The starting design is a 63-residue minibinder of three helices, set against a transthyretin-like family protein from Strongyloides. Every structure here is a computer prediction, and every effect on binding is inferred from those models rather than measured.

Target: MIIFKIFLIFLFISKCEARRFFFILNKYYIGVKGSISCRFPTNDVALLAITVNPRNTYERRPIAHAKVKYGKSFSLLGKIYRITRPKFYLRIVHSCVKSNFMNNMSFVVKTYVEEISSNYIVQNYWSGKFYNRGNIELSRIR

Starting design: DEQEVIQYFIDELIEILEALRGPGSPAARSALRELRRLREEGNPDPEAVDRVARRVFAIAAAQ

Predicted structure:
């Protein structure tokens, strides 16, 4: 991947006289719809985001993000410029855990990450096509 | 807009330099410093970005 990026930059540099090098970037769109639920009683919110790094907790700018109450639907639409087509992930940071002494005292927070199928990645122009994920019951996912 | 695209391009250049097993050479460290400086500007000069991009390529090609 990184070697391919270097190669593309080299090709662009060798051909570019009056053009800016950032033209090498392509625009990518990703859209996700769904809902979240938590069978445990709570009035809290979950933090949803579309990201390009499944492990990165230090993302300078998430592509799309929202605070979503349990039992509510969401719609996320993100845009990014990259040299090559990235993988996209739906990340959910939530506290849907059974209420008990240990969980309440520790403010337990869980993170769910799911790769979004590349079939829903749209290049250059937004097509209106969303990935319809359906409902995510947060008490049942790891 | 153009400045949004430039910011993503700067991020990609930084990622490339960091992937070169760290900035071991003075040239790599200098390029990384310049990219971080440009990233903090609200409207960096596109020509300055192009110049540092050439430096990044030269560093990467030397690997």
């Amino acid at each position: 991947m990184i070697i391919f990026k270097i190669f593309l930059i080299f090709l662009f540099i060798s051909k570019c006289e009056a053009r800016r090098f950032f033209f090498i970037l392509n625009k990518y769109y990703i859209g996700v719809k769904g809902s979240i639920s938590c069978r445990f009683p709570t009035n809290d919110v979950a933090l949803l985001a579309i990201t390009v790094n499944p492990r990165n907790t230090y993302e300078r700018r998430p592509i799309a993000h929202a605070k979503v109450k349990y039992g509510k639907s969401f719609s996320l639409l993100g845009k990014i410029y990259r040299i090559t087509r990235p993988k996209f992930y739906l990340r959910i940071v939530h506290s849907c855990v059974k209420s008990n002494f240990m969980n309440n005292m520790s403010f337990v927070v869980k993170t769910y990450v799911e790769e979004i199928s590349s079939n829903y990645i749209v290049q250059n122009y937004w097509s209106g096509k969303f990935y319809n994920r359906g409902n995510i019951e947060l008490s049942r996912i790891r | 807009d153009e400045q949004e695209v430039i910011q993503y391009f700067i991020d990609e250049l930084i990622e490339i330099l960091e992937a070169l097993r760290g900035p071991g050479s003075p040239a790599a460290r200098s390029a990384l410093r310049e990219l971080r400086r440009l990233r903090e500007e609200g409207n960096p000069d596109p020509e300055a970005v192009d110049r540092v991009a050439r430096r990044v390529f030269a560093i990467a090609a030397a690997q």

The binder's first helix makes most of the contacts. Its V5, I6 and F9 meet a hydrophobic patch around the target's F21, F22 and L25, while its E4, D11, E12 and E15 form salt bridges with target lysines and arginines. The second helix reaches the target's R60, and the third lies against the target's helical N-terminal region.

## Design 1: Y8F+D11W

Binding is modelled for Y8F+D11W, and the pair hurts it badly. In the starting design, Y8 rests on the target's I80 and Y81, and D11 pairs with the target's R60. The variant has no reliable pose. Trading a salt bridge for a bulky ring may be costly, but the two effects cannot be separated.

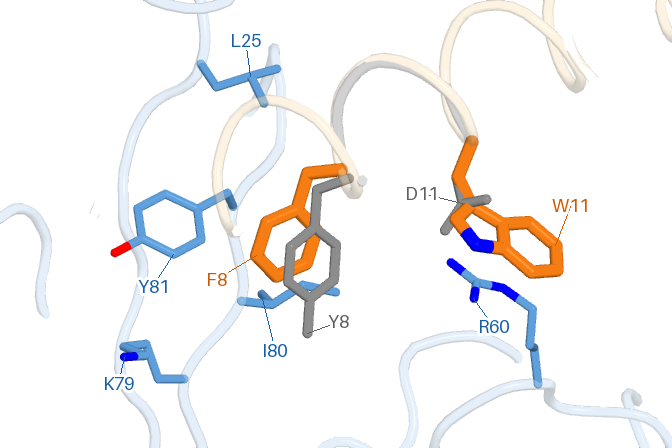
Y8F+D11W overlaid on the earlier pose, with old side chains in gray, new ones in orange and target residues, including R60, I80 and Y81, in blue. Here and below, any dashes link polar atoms that lie close in one sampled model; the description keeps to bonds found in a majority of the models.

## Design 2: F9L+E12K

F9L+E12K is expected to weaken the complex greatly. F9 sits among the target's F21, F22, I24 and L25. E12 forms salt bridges with the target's K5 and R82 and hydrogen-bonds to its I83 backbone. The variant cannot be placed with confidence, plausibly because lysine brings positive charge to an already positive site.

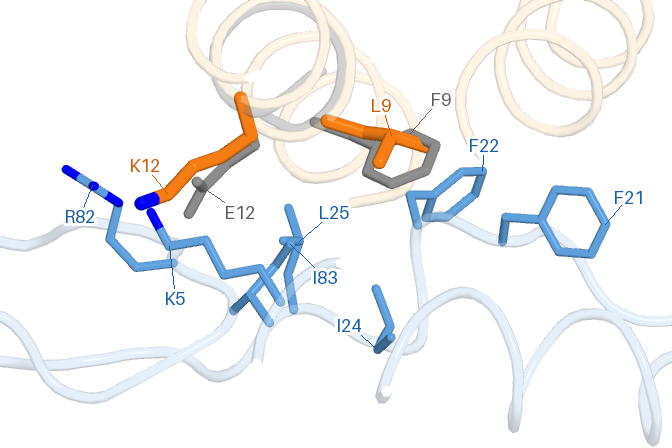
F9L+E12K overlaid on the earlier pose, near the target's K5, F21, F22, L25 and R82.

## Design 3: R39Q

Predicted affinity falls with R39Q, relative to the best design so far. R39, on the second helix, leans against the target's R60 despite their like charges. Glutamine removes that repulsion, yet the pose becomes uncertain, so neutralizing this position is apparently not enough.

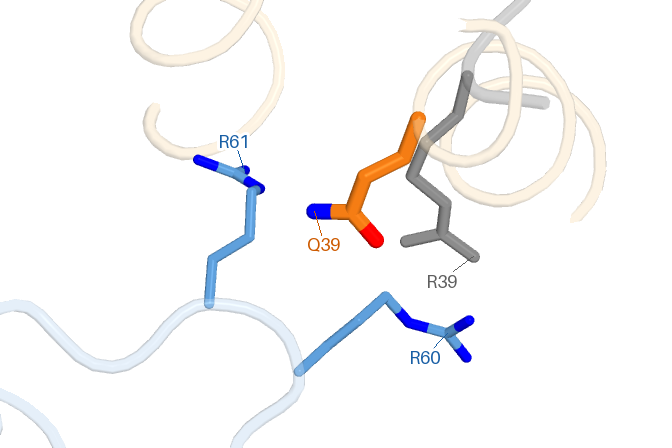
R39Q beside the target's R60 and R61.

## Design 4: A19I+E47I

In the model, A19I+E47I hurts binding. I19 touches the target's I2, as alanine did, while position 47 goes from grazing the target's R20 to having no stable contact. The binder's Y8 gains a hydrogen bond to the target's K79 backbone, but its P46 and D50 lose hold of R20. That loss, which includes a salt bridge, may explain the decline.

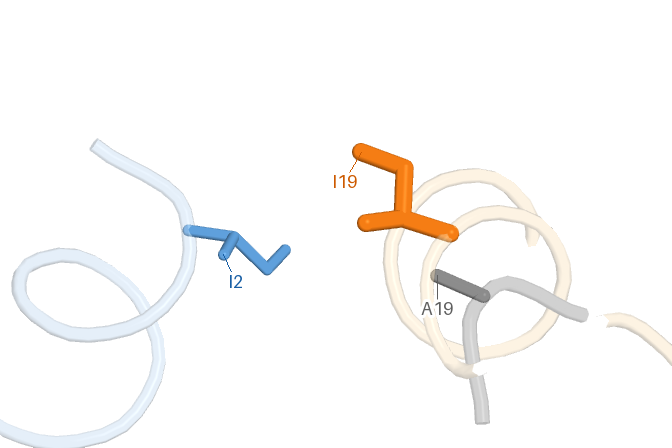
A19I beside the target's I2.

## Design 5: E12D+R39H

E12D+R39H should make for a much weaker complex, by prediction, and no dependable pose emerges. Aspartate keeps the charge of E12 but is shorter, so it may struggle to reach the target's R82 and I83. Histidine also alters the contact with the target's R60, so either could be responsible.

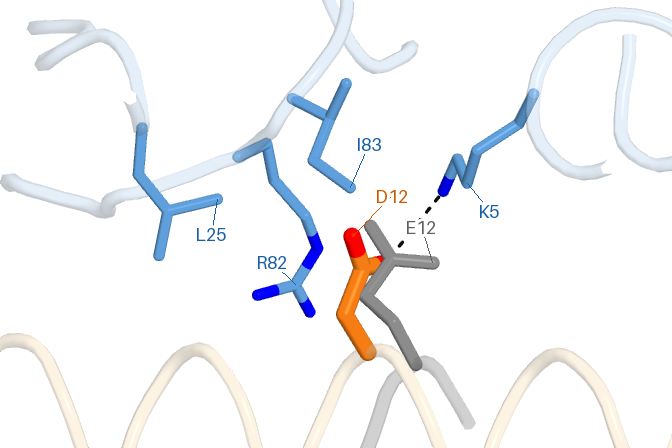
E12D near the target's K5, R82 and I83.

## Design 6: E12K+R39K

Computed affinity drops sharply with E12K+R39K. Lysine at 39 preserves the like-charge encounter with the target's R60, and lysine at 12 probably adds another at its R82. The model finds no convincing placement. The charge reversal is again the likelier cause, though it is not tested alone.

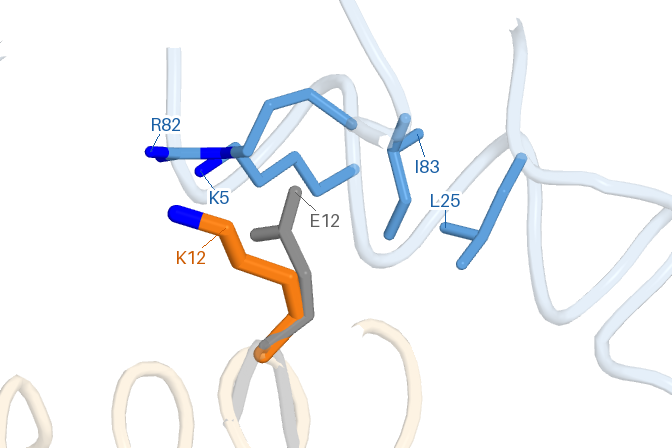
E12K overlaid on the earlier pose, near the target's K5, R82 and I83.

## Design 7: E2K+Y8F

Modelling E2K+Y8F shows a heavy loss of binding. E2 lies against the target's F22, and Y8 against its I80 and Y81. Lysine adds positive charge facing a basic target, and phenylalanine drops a hydroxyl, but with no trustworthy pose the contacts cannot say which matters.

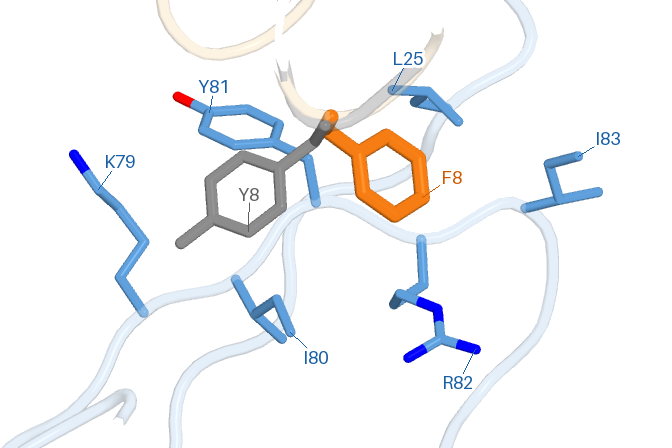
Y8F overlaid on the earlier pose, near the target's K79, I80 and Y81.

## Design 8: Q7L

Q7L is expected to weaken the complex. Q7 only brushes the target's R60 and R61, yet the leucine variant has no well-defined pose. A polar side chain may suit these arginines better, although so light a contact explains little.

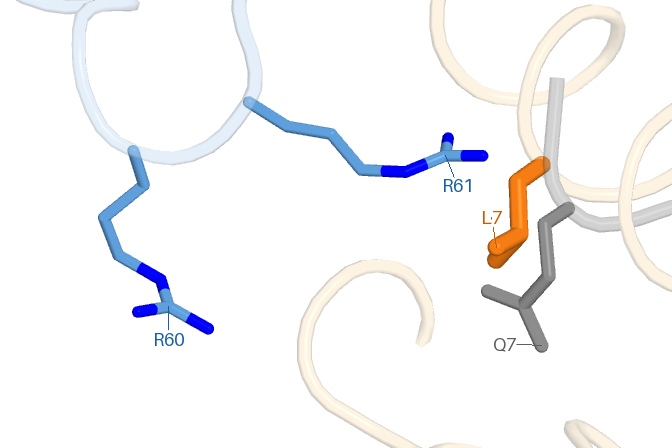
Q7L beside the target's R60 and R61.

## Design 9: E15D+A53D

Predicted affinity decreases steeply with E15D+A53D. E15 bridges to the target's K5 and R82, and A53 sits against its F21. The variant's placement is unresolved. A shorter acid at 15 could strain the salt bridges, and a charge at 53 probably suits the aromatic ring poorly.

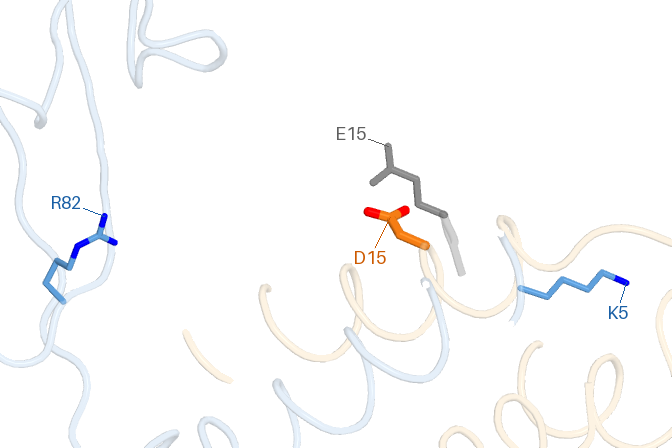
E15D near the target's K5 and R82.

## Design 10: Y8D

Binding is modelled for Y8D, and the substitution helps. Aspartate keeps tyrosine's contacts with the target's I80 and Y81, and adds a salt bridge to R61 and a hydrogen bond to the Y81 backbone. The binder's Q7 also settles against R61.

These gains seem to outweigh what is lost: the binder's V5 leaves the target's L25, E12 loses its salt bridge to R82, and E15 loses its bridge to K5. Position 8 evidently needs no ring. Y8D is carried forward in the best design so far.

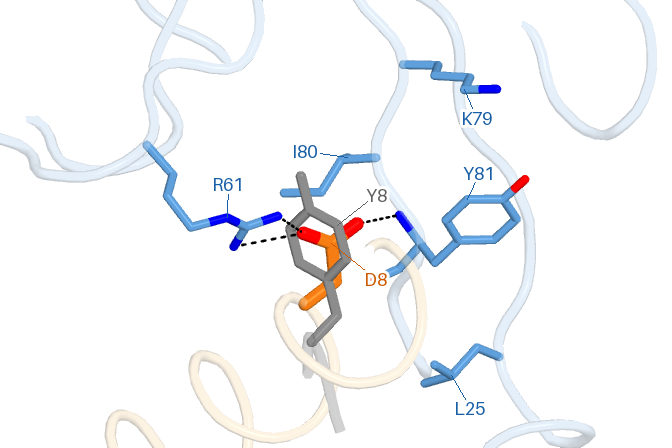
Y8D among the target's R61, I80 and Y81.

## Design 11: E12P+E40D

E12P+E40D is predicted to weaken the complex severely. In the best design so far, E12 lies on the target's R82 and I83 and bonds to the I83 backbone, while E40 pairs with the target's R60. The variant has no reliable pose. Proline cannot make that side-chain bond and tends to break helices, and the shorter D40 may fall short of R60.

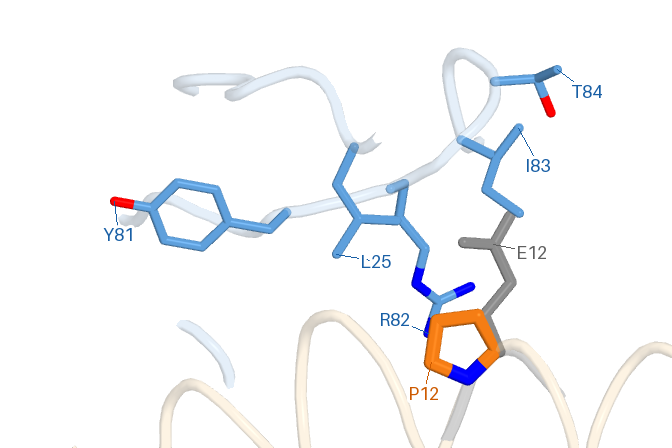
E12P overlaid on the earlier pose, near the target's R82, I83 and T84.

## Design 12: D11N+E12Q

Against the best design so far, computed affinity is far lower with D11N+E12Q. D11 had been paired with the target's R61, and E12 bonded to its I83 backbone. The amides keep roughly the same shapes, yet the pose becomes uncertain, suggesting that negative charge matters at one or both positions.

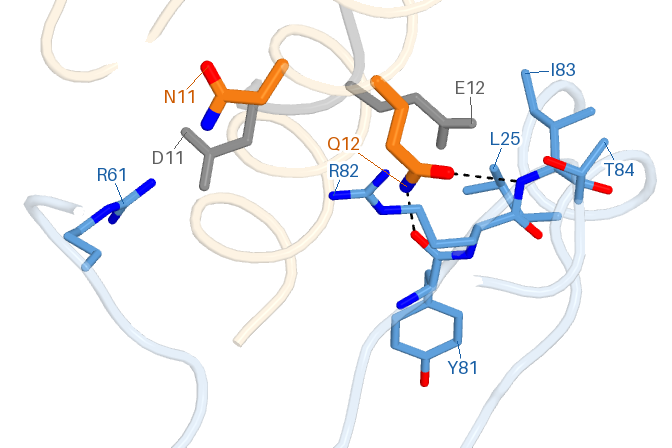
D11N+E12Q near the target's R61, R82 and I83.

## Design 13: F9L+R39I

In the model, F9L+R39I helps binding. Position 9 keeps its contact with the target's L25 and trades F21 for I83. I39 still rests on the target's R60, now without charge repulsion. Since glutamine fared worse here, a nonpolar surface against the arginine's stem may be what counts.

The binder's Q7 gains a backbone hydrogen bond with R60, and E12 gains bonds to the target's T84. The binder's V5 and A60 lose the target's F22 and I6, respectively. Neither substitution can take sole credit, and both are kept. The result also points to E12K as the likelier problem in design 2.

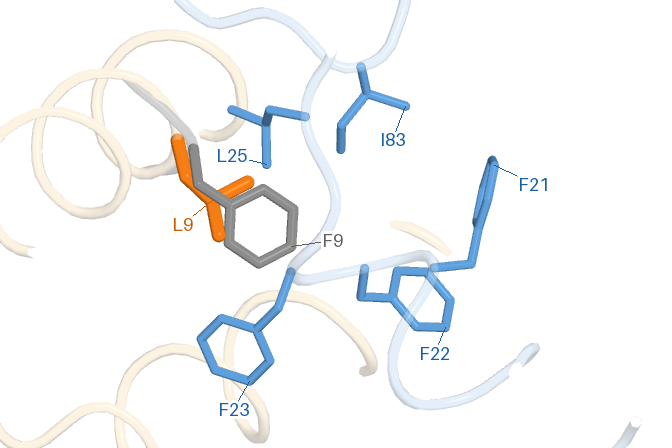
F9L among the target's F21, F22, L25 and I83.

## Design 14: V5M+R54Y

V5M+R54Y is expected to leave the complex about as strong as before. The pose shifts, with M5 reaching the target's F22 and L25 as well as Y81, and the binder's E2 meeting F22. Tyrosine at 54 removes a like charge near the target's R19, but gives up packing on F22 and only skims F10 and F21. Gains and losses may cancel, and neither substitution is kept.

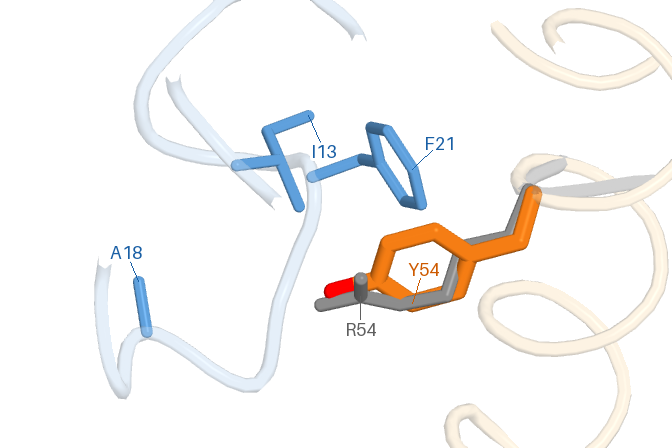
R54Y near the target's I13, A18 and F21, with the old binder overlaid on the new pose.

## Design 15: E2M+D50A

Predicted affinity rises with E2M+D50A. E2 had no lasting contact, whereas M2 lies against the target's F22. D50 only grazed the target's R19 and F22, whereas A50 sits on F21. The binder shifts, bringing its V5 and P46 onto F22 and its E47 onto the target's A18. Replacing acids with nonpolar groups plausibly lets it close around the two rings, though the separate contributions are unknown. Both substitutions are carried forward.

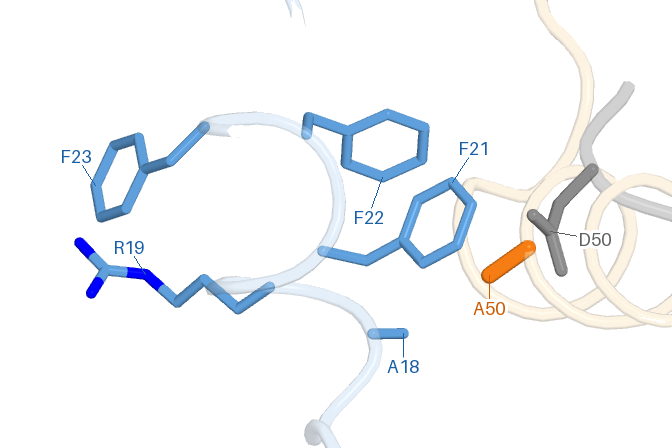
D50A near the target's R19, F21 and F22.

## Design 16: V5M+R29Q

Binding is modelled for V5M+R29Q, which neither clearly helps nor hurts. M5 touches the same target residues as valine, F22, L25 and Y81, and position 29 makes no steady contact with either side chain. The extra length of methionine seems to add nothing, and the pair is not kept.

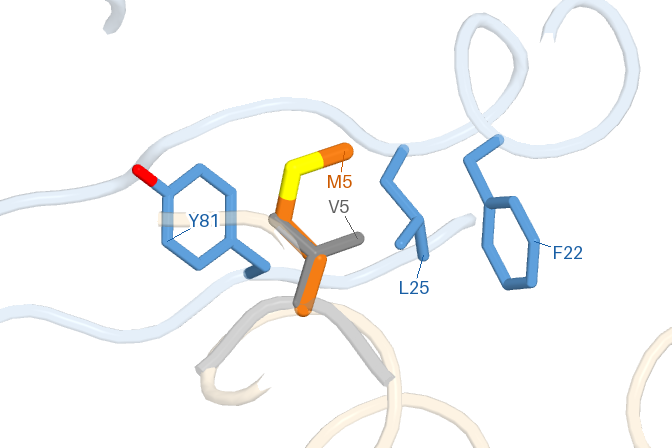
V5M against the target's F22, L25 and Y81.

## The best design

Design 15 is the best overall, carrying E2M+Y8D+F9L+R39I+D50A. It is predicted to bind far better than the starting design, and its interface is modelled with confidence.

Final design: DMQEVIQDLIDELIEILEALRGPGSPAARSALRELRRLIEEGNPDPEAVARVARRVFAIAAAQ

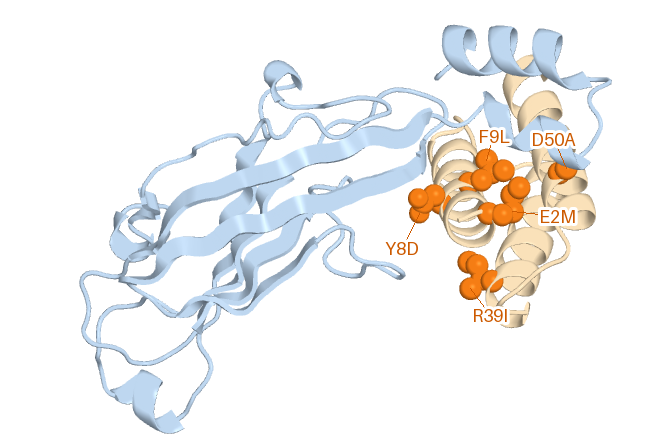
The final complex, with the target in pale blue, the binder in pale orange and side chains that differ from the start as orange spheres.

## What this target wants

The predictions favor nonpolar side chains around the target's F21, F22 and L25. The binder's M2, V5, I6 and L9 cover this patch from the first helix, and P46, V49, A50, A53 and F57 from the third. Bigger is not necessarily better: leucine serves at 9, and methionine offers no evident gain at 5.

Along the target's basic residues, the models favor acids. The binder's E4 pairs with K79, D8 with R61, D11 with R60 and E15 with R82. D8 and E12 also bond to the target's backbone at Y81 and I83. Near R60, the favored design keeps a polar glutamine at 7 and a nonpolar isoleucine at 39.

The predictions argue most consistently against replacing E12, since every design that does so fares far worse, though always alongside a second substitution. They also discourage leucine at 7 and glutamine at 39 and, less certainly, removing the charge at 11, shortening E15 or placing an acid against the target's F21.